Designing a nanobody against an archaeal Rieske domain

The target is a Rieske domain-containing protein from Archaea, possibly one domain of a longer chain.

Target sequence: MSQERATGPQEIKVAEPNEIMDGGSKIIQVQGRNIALFRVKDQYFAISNNCLHRGGPLGEGEVRNYEVTCPWHGWKYNLLDGSFSLIPTLKVKTYPVKVEPEGIFIEA

Starting nanobody: QVQLVETGGGLVQAGGSLRLSCAASGNYPSMDLFGWYRQAPGKQRELVAAITRDGVTAYADSVQGRFTISRDNAKNAVYLQMNSLTPEDTAVYFCNAIQIIGRDDSDYDPYWGQGTQVTVSS

A model of the two together, with the target as the first chain:
Amino acid sequence: MSQERATGPQEIKVAEPNEIMDGGSKIIQVQGRNIALFRVKDQYFAISNNCLHRGGPLGEGEVRNYEVTCPWHGWKYNLLDGSFSLIPTLKVKTYPVKVEPEGIFIEA
Amino acid sequence: QVQLVETGGGLVQAGGSLRLSCAASGNYPSMDLFGWYRQAPGKQRELVAAITRDGVTAYADSVQGRFTISRDNAKNAVYLQMNSLTPEDTAVYFCNAIQIIGRDDSDYDPYWGQGTQVTVSS
């Protein structure tokens, strides 16, 4: 009897094309994970929505120069690699993003 | 204010283990971040490990799998378990703590201990 269920990462559509304005963001739920998706200069970045401090919603944070600021206590993260500004080895998880004609996809 | 006191350093043979401890003195809330740094003679201080209040950790590549950072929020203390030590781990080890005090990124209080010597002989 072969195993019926796949358990590996999947490409999941999380936004329509151009749904997110430049400089904007969207908070998404993917397989029970809370993920923040950002658009900056037509590039897309997906990171865990949970700030390392106390779980604040990074997807509601202000973005400047590829850096998001958590709205609760001002912890700042690099959108490219998820690194925390004061101690860059501390990182939020990042997710690969694919842009296709039919939508925006992440690998989760 | 907050004072950090490191203990547990010393001389150990290669392959051995040490456990460093650092406690923040005073009646202060749990620190937002603890870290361990080290500085070998003639080298720049480098991060060894860091831990958030909620237990998220990071390690330097050179210590990954050998060192474990942990904390006790009730005691406002941080620990570094160092296993499989080599002479390259010889350094002064410093406890670091950071408390974020406001929303601006310049509104934080960093604290440093005086350091404890770890010497690993071959």

The site consists mostly of three target loops, Leu52 to Arg54, Pro71 to His73 and Phe84 to Lys91, along with the strand from Gly74 to Lys76. Numbering runs sequentially along each chain and follows no antibody scheme. All structures here are modelled, and every effect on binding is computed from them, not measured. Each candidate is made from the parent, the best design so far, and compared with it.

The first candidate carries I100F in the binder's CDR3, where isoleucine rests against the target's Trp75. Binding is predicted to improve, and this becomes the parent. Phe100 touches both Trp75 and Leu86 on the target, so the broad ring probably covers the hydrophobic patch better. Elsewhere, binder Asp32 gains a salt bridge to target Arg54, while binder Leu33 loses target Phe84 and Ile87.

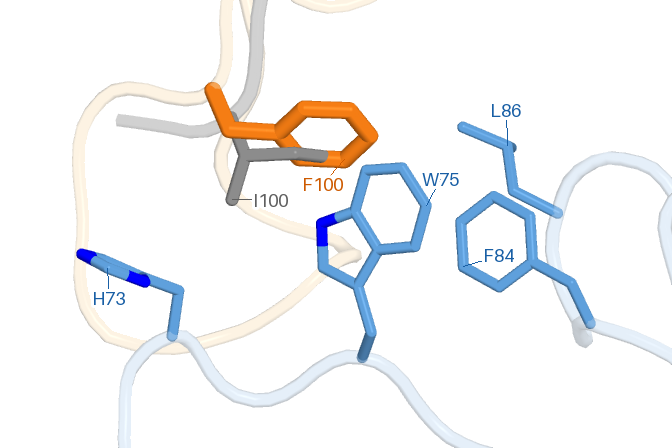
I100F beside target Trp75, Phe84 and Leu86, with the old side chain in gray, the new one in orange and target residues in blue. Here and below, any dashes link polar atoms that lie close in one sampled model; a bond that most other predictions lack is treated as absent in the text.

Next, T52S shortens a CDR2 threonine lying against target Leu90, and F100Y adds a hydroxyl to the ring on target Trp75 and Leu86. The pair is predicted to impair binding severely, and the parent stays. No reliable pose emerges. Losing a methyl group or pushing a polar group into a greasy patch could each be responsible.

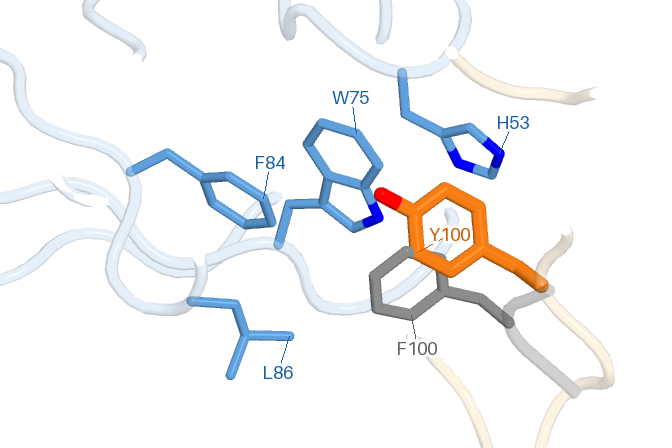
F100Y with target His53, Trp75, Phe84 and Leu86.

D32E lengthens the CDR1 aspartate that hydrogen-bonds to target His53, leans on it and pairs with target Arg54. This is predicted to impair binding, so Asp32 remains. Glutamate keeps the hydrogen bond but loses the packing and the salt bridge. The charge is unchanged, which suggests that the extra methylene misplaces the carboxylate.

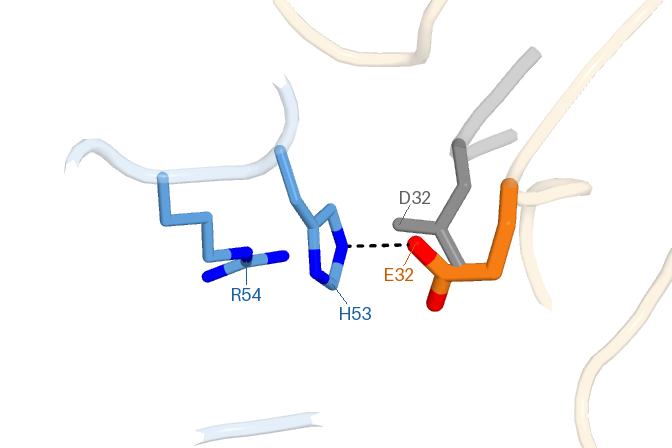
D32E with target His53 and Arg54.

In CDR2, T57I replaces a threonine that only grazes target Leu90. The prediction is impaired binding, and the mutation is dropped. Isoleucine makes the same marginal contact, so the contacts do not explain the loss.

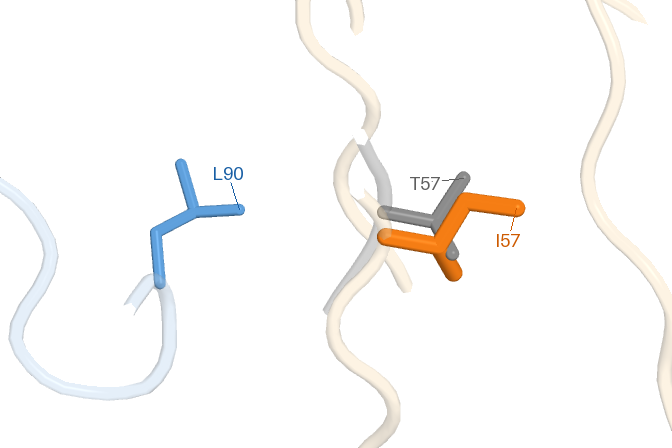
T57I near target Leu90.

The next candidate combines A58S, Q99H, R103G and D105A. Binder Ala58 sits on target Thr89 and Leu90, Gln99 has no stable partner, and Arg103 brushes target His73 and Gly74. Binder Asp105 lies against the target's strand and Phe84, forming a salt bridge with Lys76 and hydrogen bonds to Ser85 and the strand's backbone. Binding is predicted to be greatly impaired, and all four are discarded. The complex cannot be placed with confidence. Removing so well connected a carboxylate is the likeliest cause, though it is not isolated.

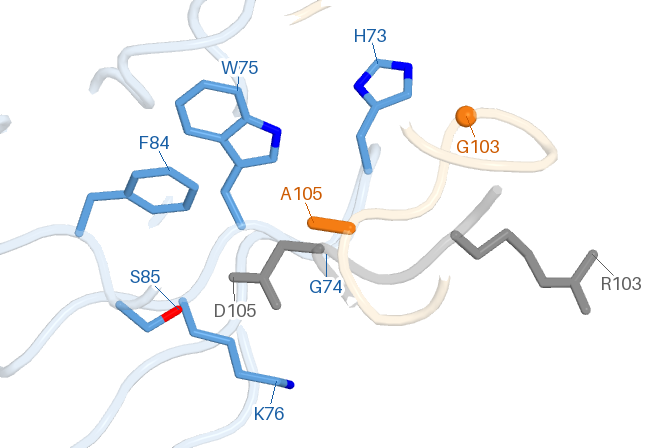
D105A and R103G with target His73 through Lys76, Phe84 and Ser85.

L33I swaps isomers at a CDR1 position touching target Trp75. The change is predicted to improve binding and gives a new parent. Ile33 keeps Trp75 and also reaches target Ile87 and Leu90, while binder Phe100 picks up target Phe84. Branching closer to the backbone apparently suits this hydrophobic surface, with no added size.

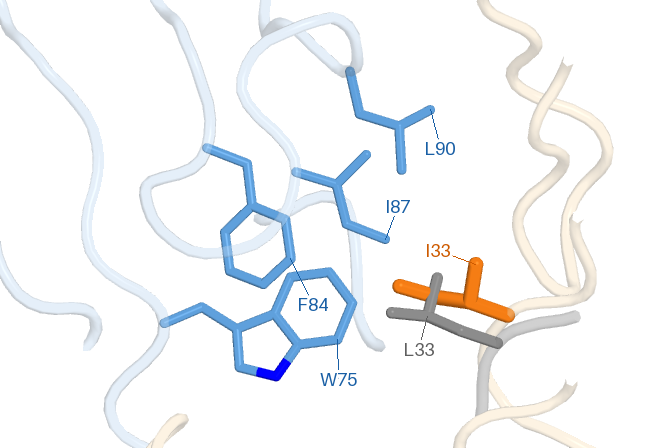
L33I among target Trp75, Phe84, Ile87 and Leu90.

A50V, T52L, F100M and R103F arrive together. Binder Ala50 and Thr52 both contact target Leu90, Phe100 spans target Trp75, Phe84 and Leu86, and Arg103 skims target Trp72 to Gly74. The set is predicted to impair binding and is not kept. Val50 adds target Ile87, binder Leu52 adds the target's Leu52 and Trp75, and Phe103 covers target Pro71 to Gly74. However, Met100 holds only Trp75, and binder Asp32, Ile33 and Val56 each lose some packing. The added bulk may unsettle contacts that matter more.

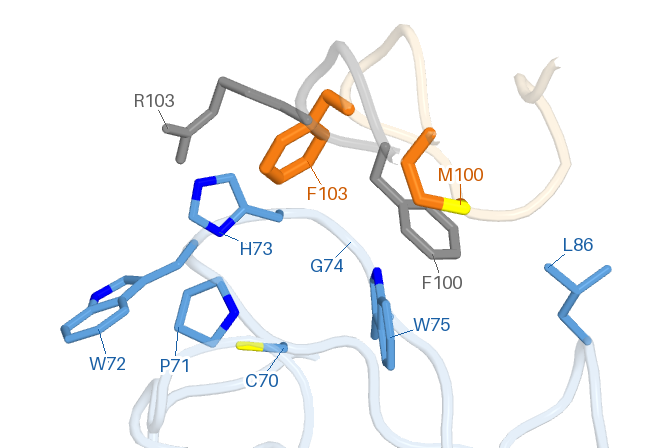
R103F and F100M with target Pro71 through Trp75 and Leu86.

Another candidate joins T52S with D105W and Y108F. Binder Thr52 touches target Leu90, Asp105 bonds to target Lys76 and Ser85, and Tyr108 in CDR3 lies on target Leu86. A large impairment of binding is predicted, leaving the parent in place. There is no trustworthy pose to inspect. Tryptophan cannot replace the carboxylate's polar bonds, but Ser52, now seen in two such candidates, is also suspect.

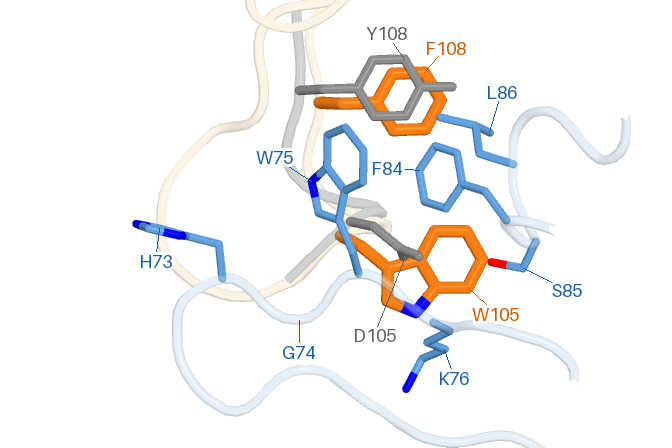
D105W and Y108F with target Gly74 through Lys76 and Phe84 through Leu86.

V56T puts a hydroxyl in place of a methyl on the CDR2 valine that meets the target's Leu52. It is predicted to impair binding, and this parent keeps valine. Threonine makes the same contact. A polar group may be less comfortable beside leucine, at least in this background.

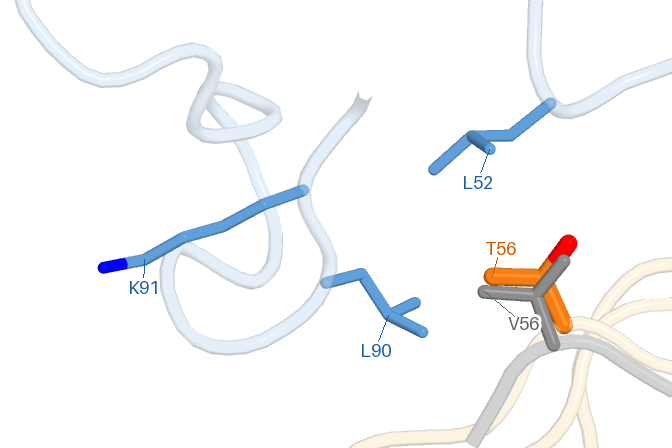
V56T with target Leu52, Leu90 and Lys91.

G102A and Y108H both alter CDR3, where Gly102 lightly touches target His73 and Tyr108 rests on target Leu86. Together they are predicted to impair binding, so neither is retained. The new residues keep those partners, but binder Asp104 loses its backbone hydrogen bond to target His73 and its salt bridge to Lys76, and binder Asp105 loses its bond to the Lys76 backbone. Either mutation might have shifted the loop.

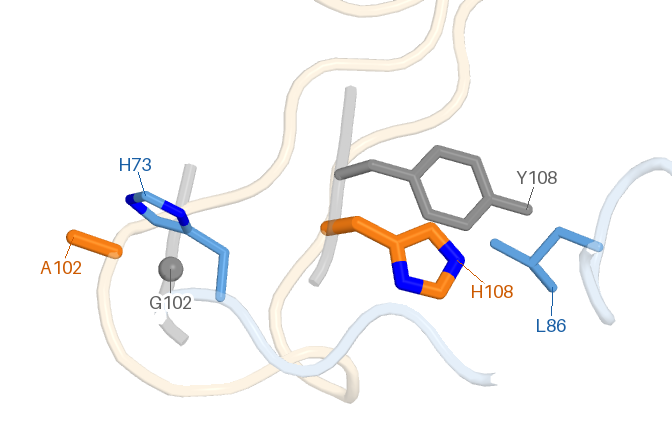
Y108H and G102A with target His73 and Leu86.

Then come D32F, A50V, I98L and D104R. Binder Asp32 engages target His53 and Arg54, Ala50 touches target Leu90, Ile98 grazes target Leu86 and Ile87, and Asp104 bonds to target His73 and Lys76. This combination is predicted to impair binding sharply, and the parent stands. Val50 and Leu98 both press on target Ile87, but Phe32 finds no lasting contact and Arg104 merely brushes His73. Stripping acids from opposite the target's Arg54 and Lys76 probably outweighs the extra packing.

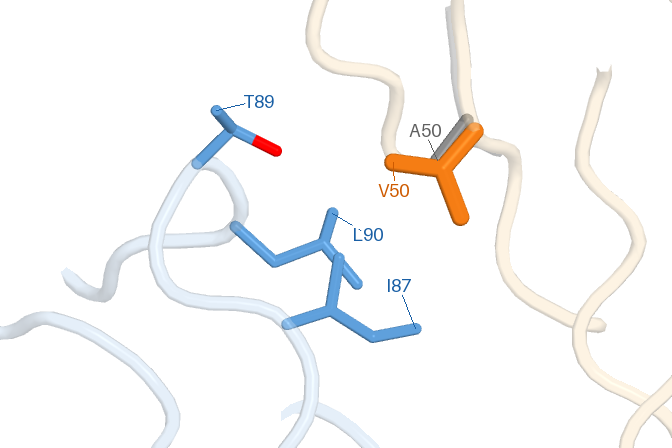
A50V with target Ile87, Thr89 and Leu90.

D105E extends the binder aspartate that lies on target Gly74, Trp75 and Phe84 and bonds to Lys76 and Ser85. Binding is predicted to be essentially unchanged, and the parent is not replaced. Glutamate lies along Trp75 and Lys76 and keeps the hydrogen bonds to Ser85 and the Lys76 backbone, though the salt bridge goes. Those hydrogen bonds may matter more than the ion pair.

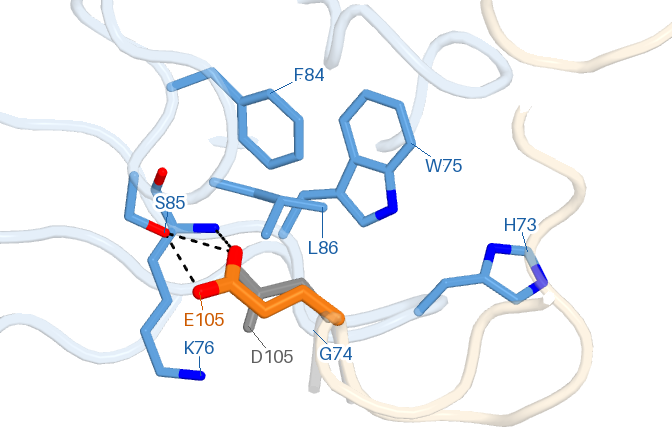
D105E with target Gly74 through Lys76, Phe84 and Ser85.

The same D105E now accompanies T57S, A58S and D104S. Binder Thr57 grazes target Leu90, Ala58 sits on target Thr89 and Leu90, Asp104 bonds to target His73 and Lys76, and Asp105 to Lys76 and Ser85. The four are predicted to improve binding, and all pass into the new parent. Ser58 adds hydrogen bonds to the side chain and backbone of target Thr89, Glu105 behaves as before, and Ser57 and Ser104 make only faint contact. The new bonds plausibly offset those lost with Asp104, although no single mutation can be credited.

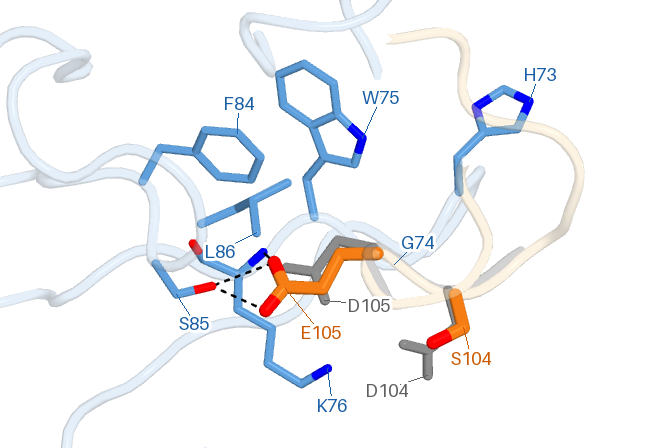
D105E and D104S with target His73 through Lys76 and Ser85.

D32L, A50G, S57Q and S58T follow. Binder Asp32 holds target His53 and Arg54, Ala50 contacts target Leu90, Ser57 brushes it, and Ser58 bonds to target Thr89. The prediction is heavily impaired binding, and none is carried forward. No dependable pose is found. Leucine cannot reproduce the polar bonds of Asp32, and glycine gives up a methyl against Leu90, so either could contribute.

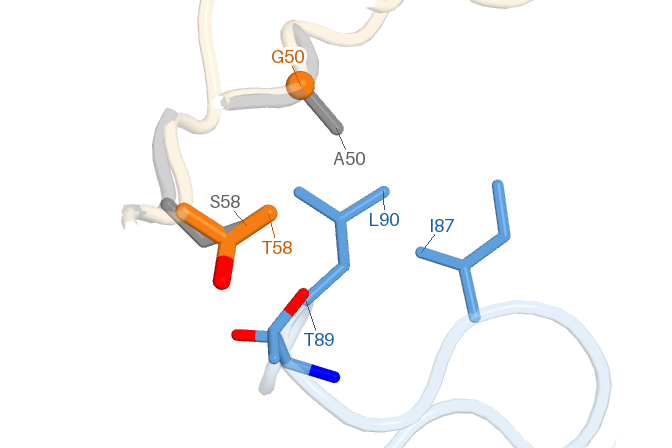
S58T and A50G near target Ile87, Thr89 and Leu90, with the variant laid onto the parent's pose.

A further candidate carries S57T, S58R, I98V and S104R. Of the binder residues replaced, Ser58 bonds to target Thr89, while Ser57, Ile98 and Ser104 only skim target Leu90, the Leu86 and Ile87 pair, and His73, respectively. These are predicted to impair binding drastically, so the parent holds. The model settles on no clear pose. Arginine may be too large for position 58, and both arginines bring positive charge toward a site that already has some.

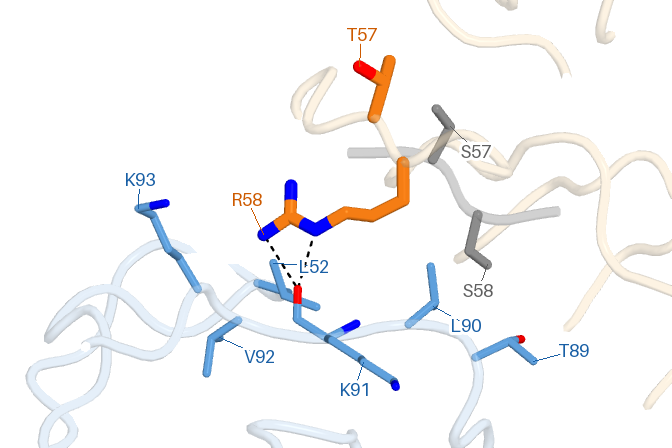
S58R and S57T with target Leu52 and Thr89 through Lys93.

T52V and S58G remove two CDR2 hydroxyls, from the threonine against target Leu90 and the serine bonded to target Thr89. This pair is predicted to improve binding and becomes the parent. Val52 reaches the target's Leu52 and Trp75 as well as Leu90, whereas Gly58 keeps only a slight touch on Thr89 and Leu90. Better hydrophobic packing by valine is a reasonable explanation, and the serine's hydrogen bonds appear dispensable here.

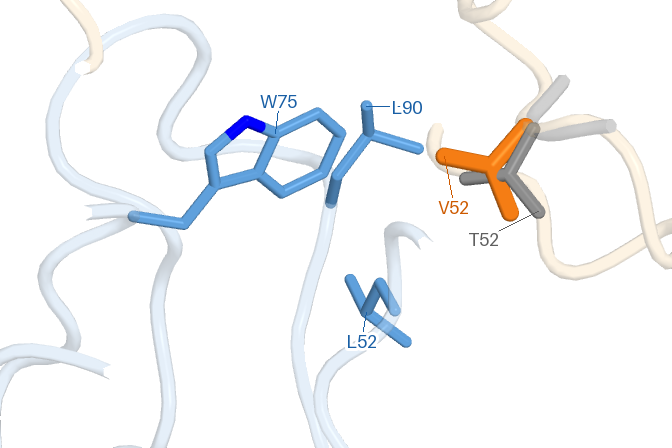
T52V among target Leu52, Trp75 and Leu90.

R53Y replaces a CDR2 arginine that sits near the like-charged target Arg54, and E105R reverses the charge of the glutamate on target Trp75, Lys76 and Ser85. Binding is predicted to be impaired, and both are rejected. Neither new residue makes a stable contact. Any relief from repulsion is probably outweighed by losing the Glu105 hydrogen bonds.

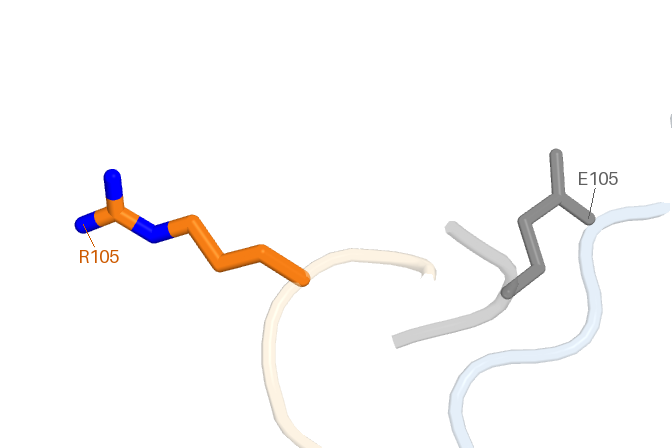
E105R with the parent laid onto the new pose, where no target residue is close enough to be drawn.

P29F, V56T and I98L are tried together. Pro29 in CDR1 has no consistent partner, binder Val56 meets the target's Leu52, and Ile98 grazes target Ile87. The trio is predicted to improve binding and is kept. Phe29 still has no partner, Thr56 stays on Leu52, and Leu98 brushes target Leu86 and Ile87. These contacts do not account for the gain. Since V56T alone was unfavorable earlier, its companions or the changed background may be responsible.

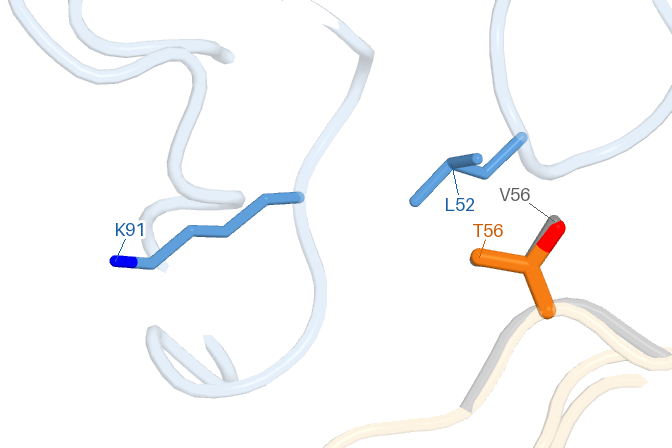
V56T with target Leu52 and Lys91.

This candidate is the best overall, with a confidently modelled interface and a large predicted improvement in binding over the start. It carries P29F, L33I, T52V, V56T, T57S, A58G, I98L, I100F, D104S and D105E.

Final nanobody: QVQLVETGGGLVQAGGSLRLSCAASGNYFSMDIFGWYRQAPGKQRELVAAIVRDGTSGYADSVQGRFTISRDNAKNAVYLQMNSLTPEDTAVYFCNALQFIGRSESDYDPYWGQGTQVTVSS

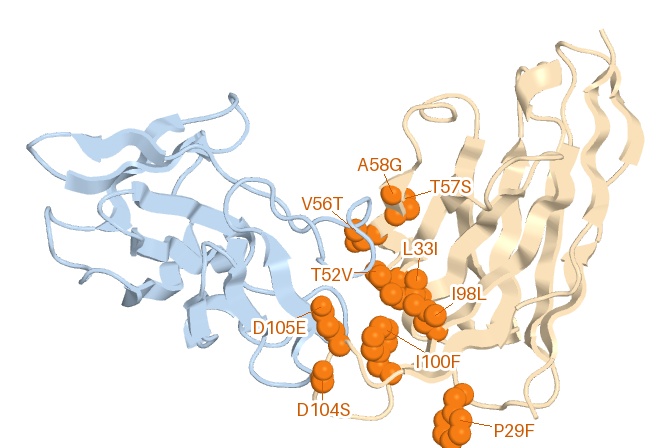
The final complex, with the target in pale blue, the binder in pale orange and side chains that differ from the start as orange spheres.

The predictions favor a hydrophobic center on the target's Leu52, Trp75, Leu86, Ile87 and Leu90. Binder Ile33 and Phe100 have the clearest support, each having been tested alone. Val52 is favored in combination, while Ala50, Tyr108 and framework Leu47, which rests on target Thr89, complete the packing. Binder position 58 does best when small.

Two binder acids flank that center. Position 32 favors aspartate, which fits target His53 and Arg54 better than glutamate does. Position 105 accepts either acid, hydrogen-bonded to target Ser85 and the Lys76 backbone. The predictions argue against removing either carboxylate. Serine at binder position 52, valine at 50 and arginine at 58 or 104 are also best avoided, though more tentatively, because each appeared only alongside other mutations.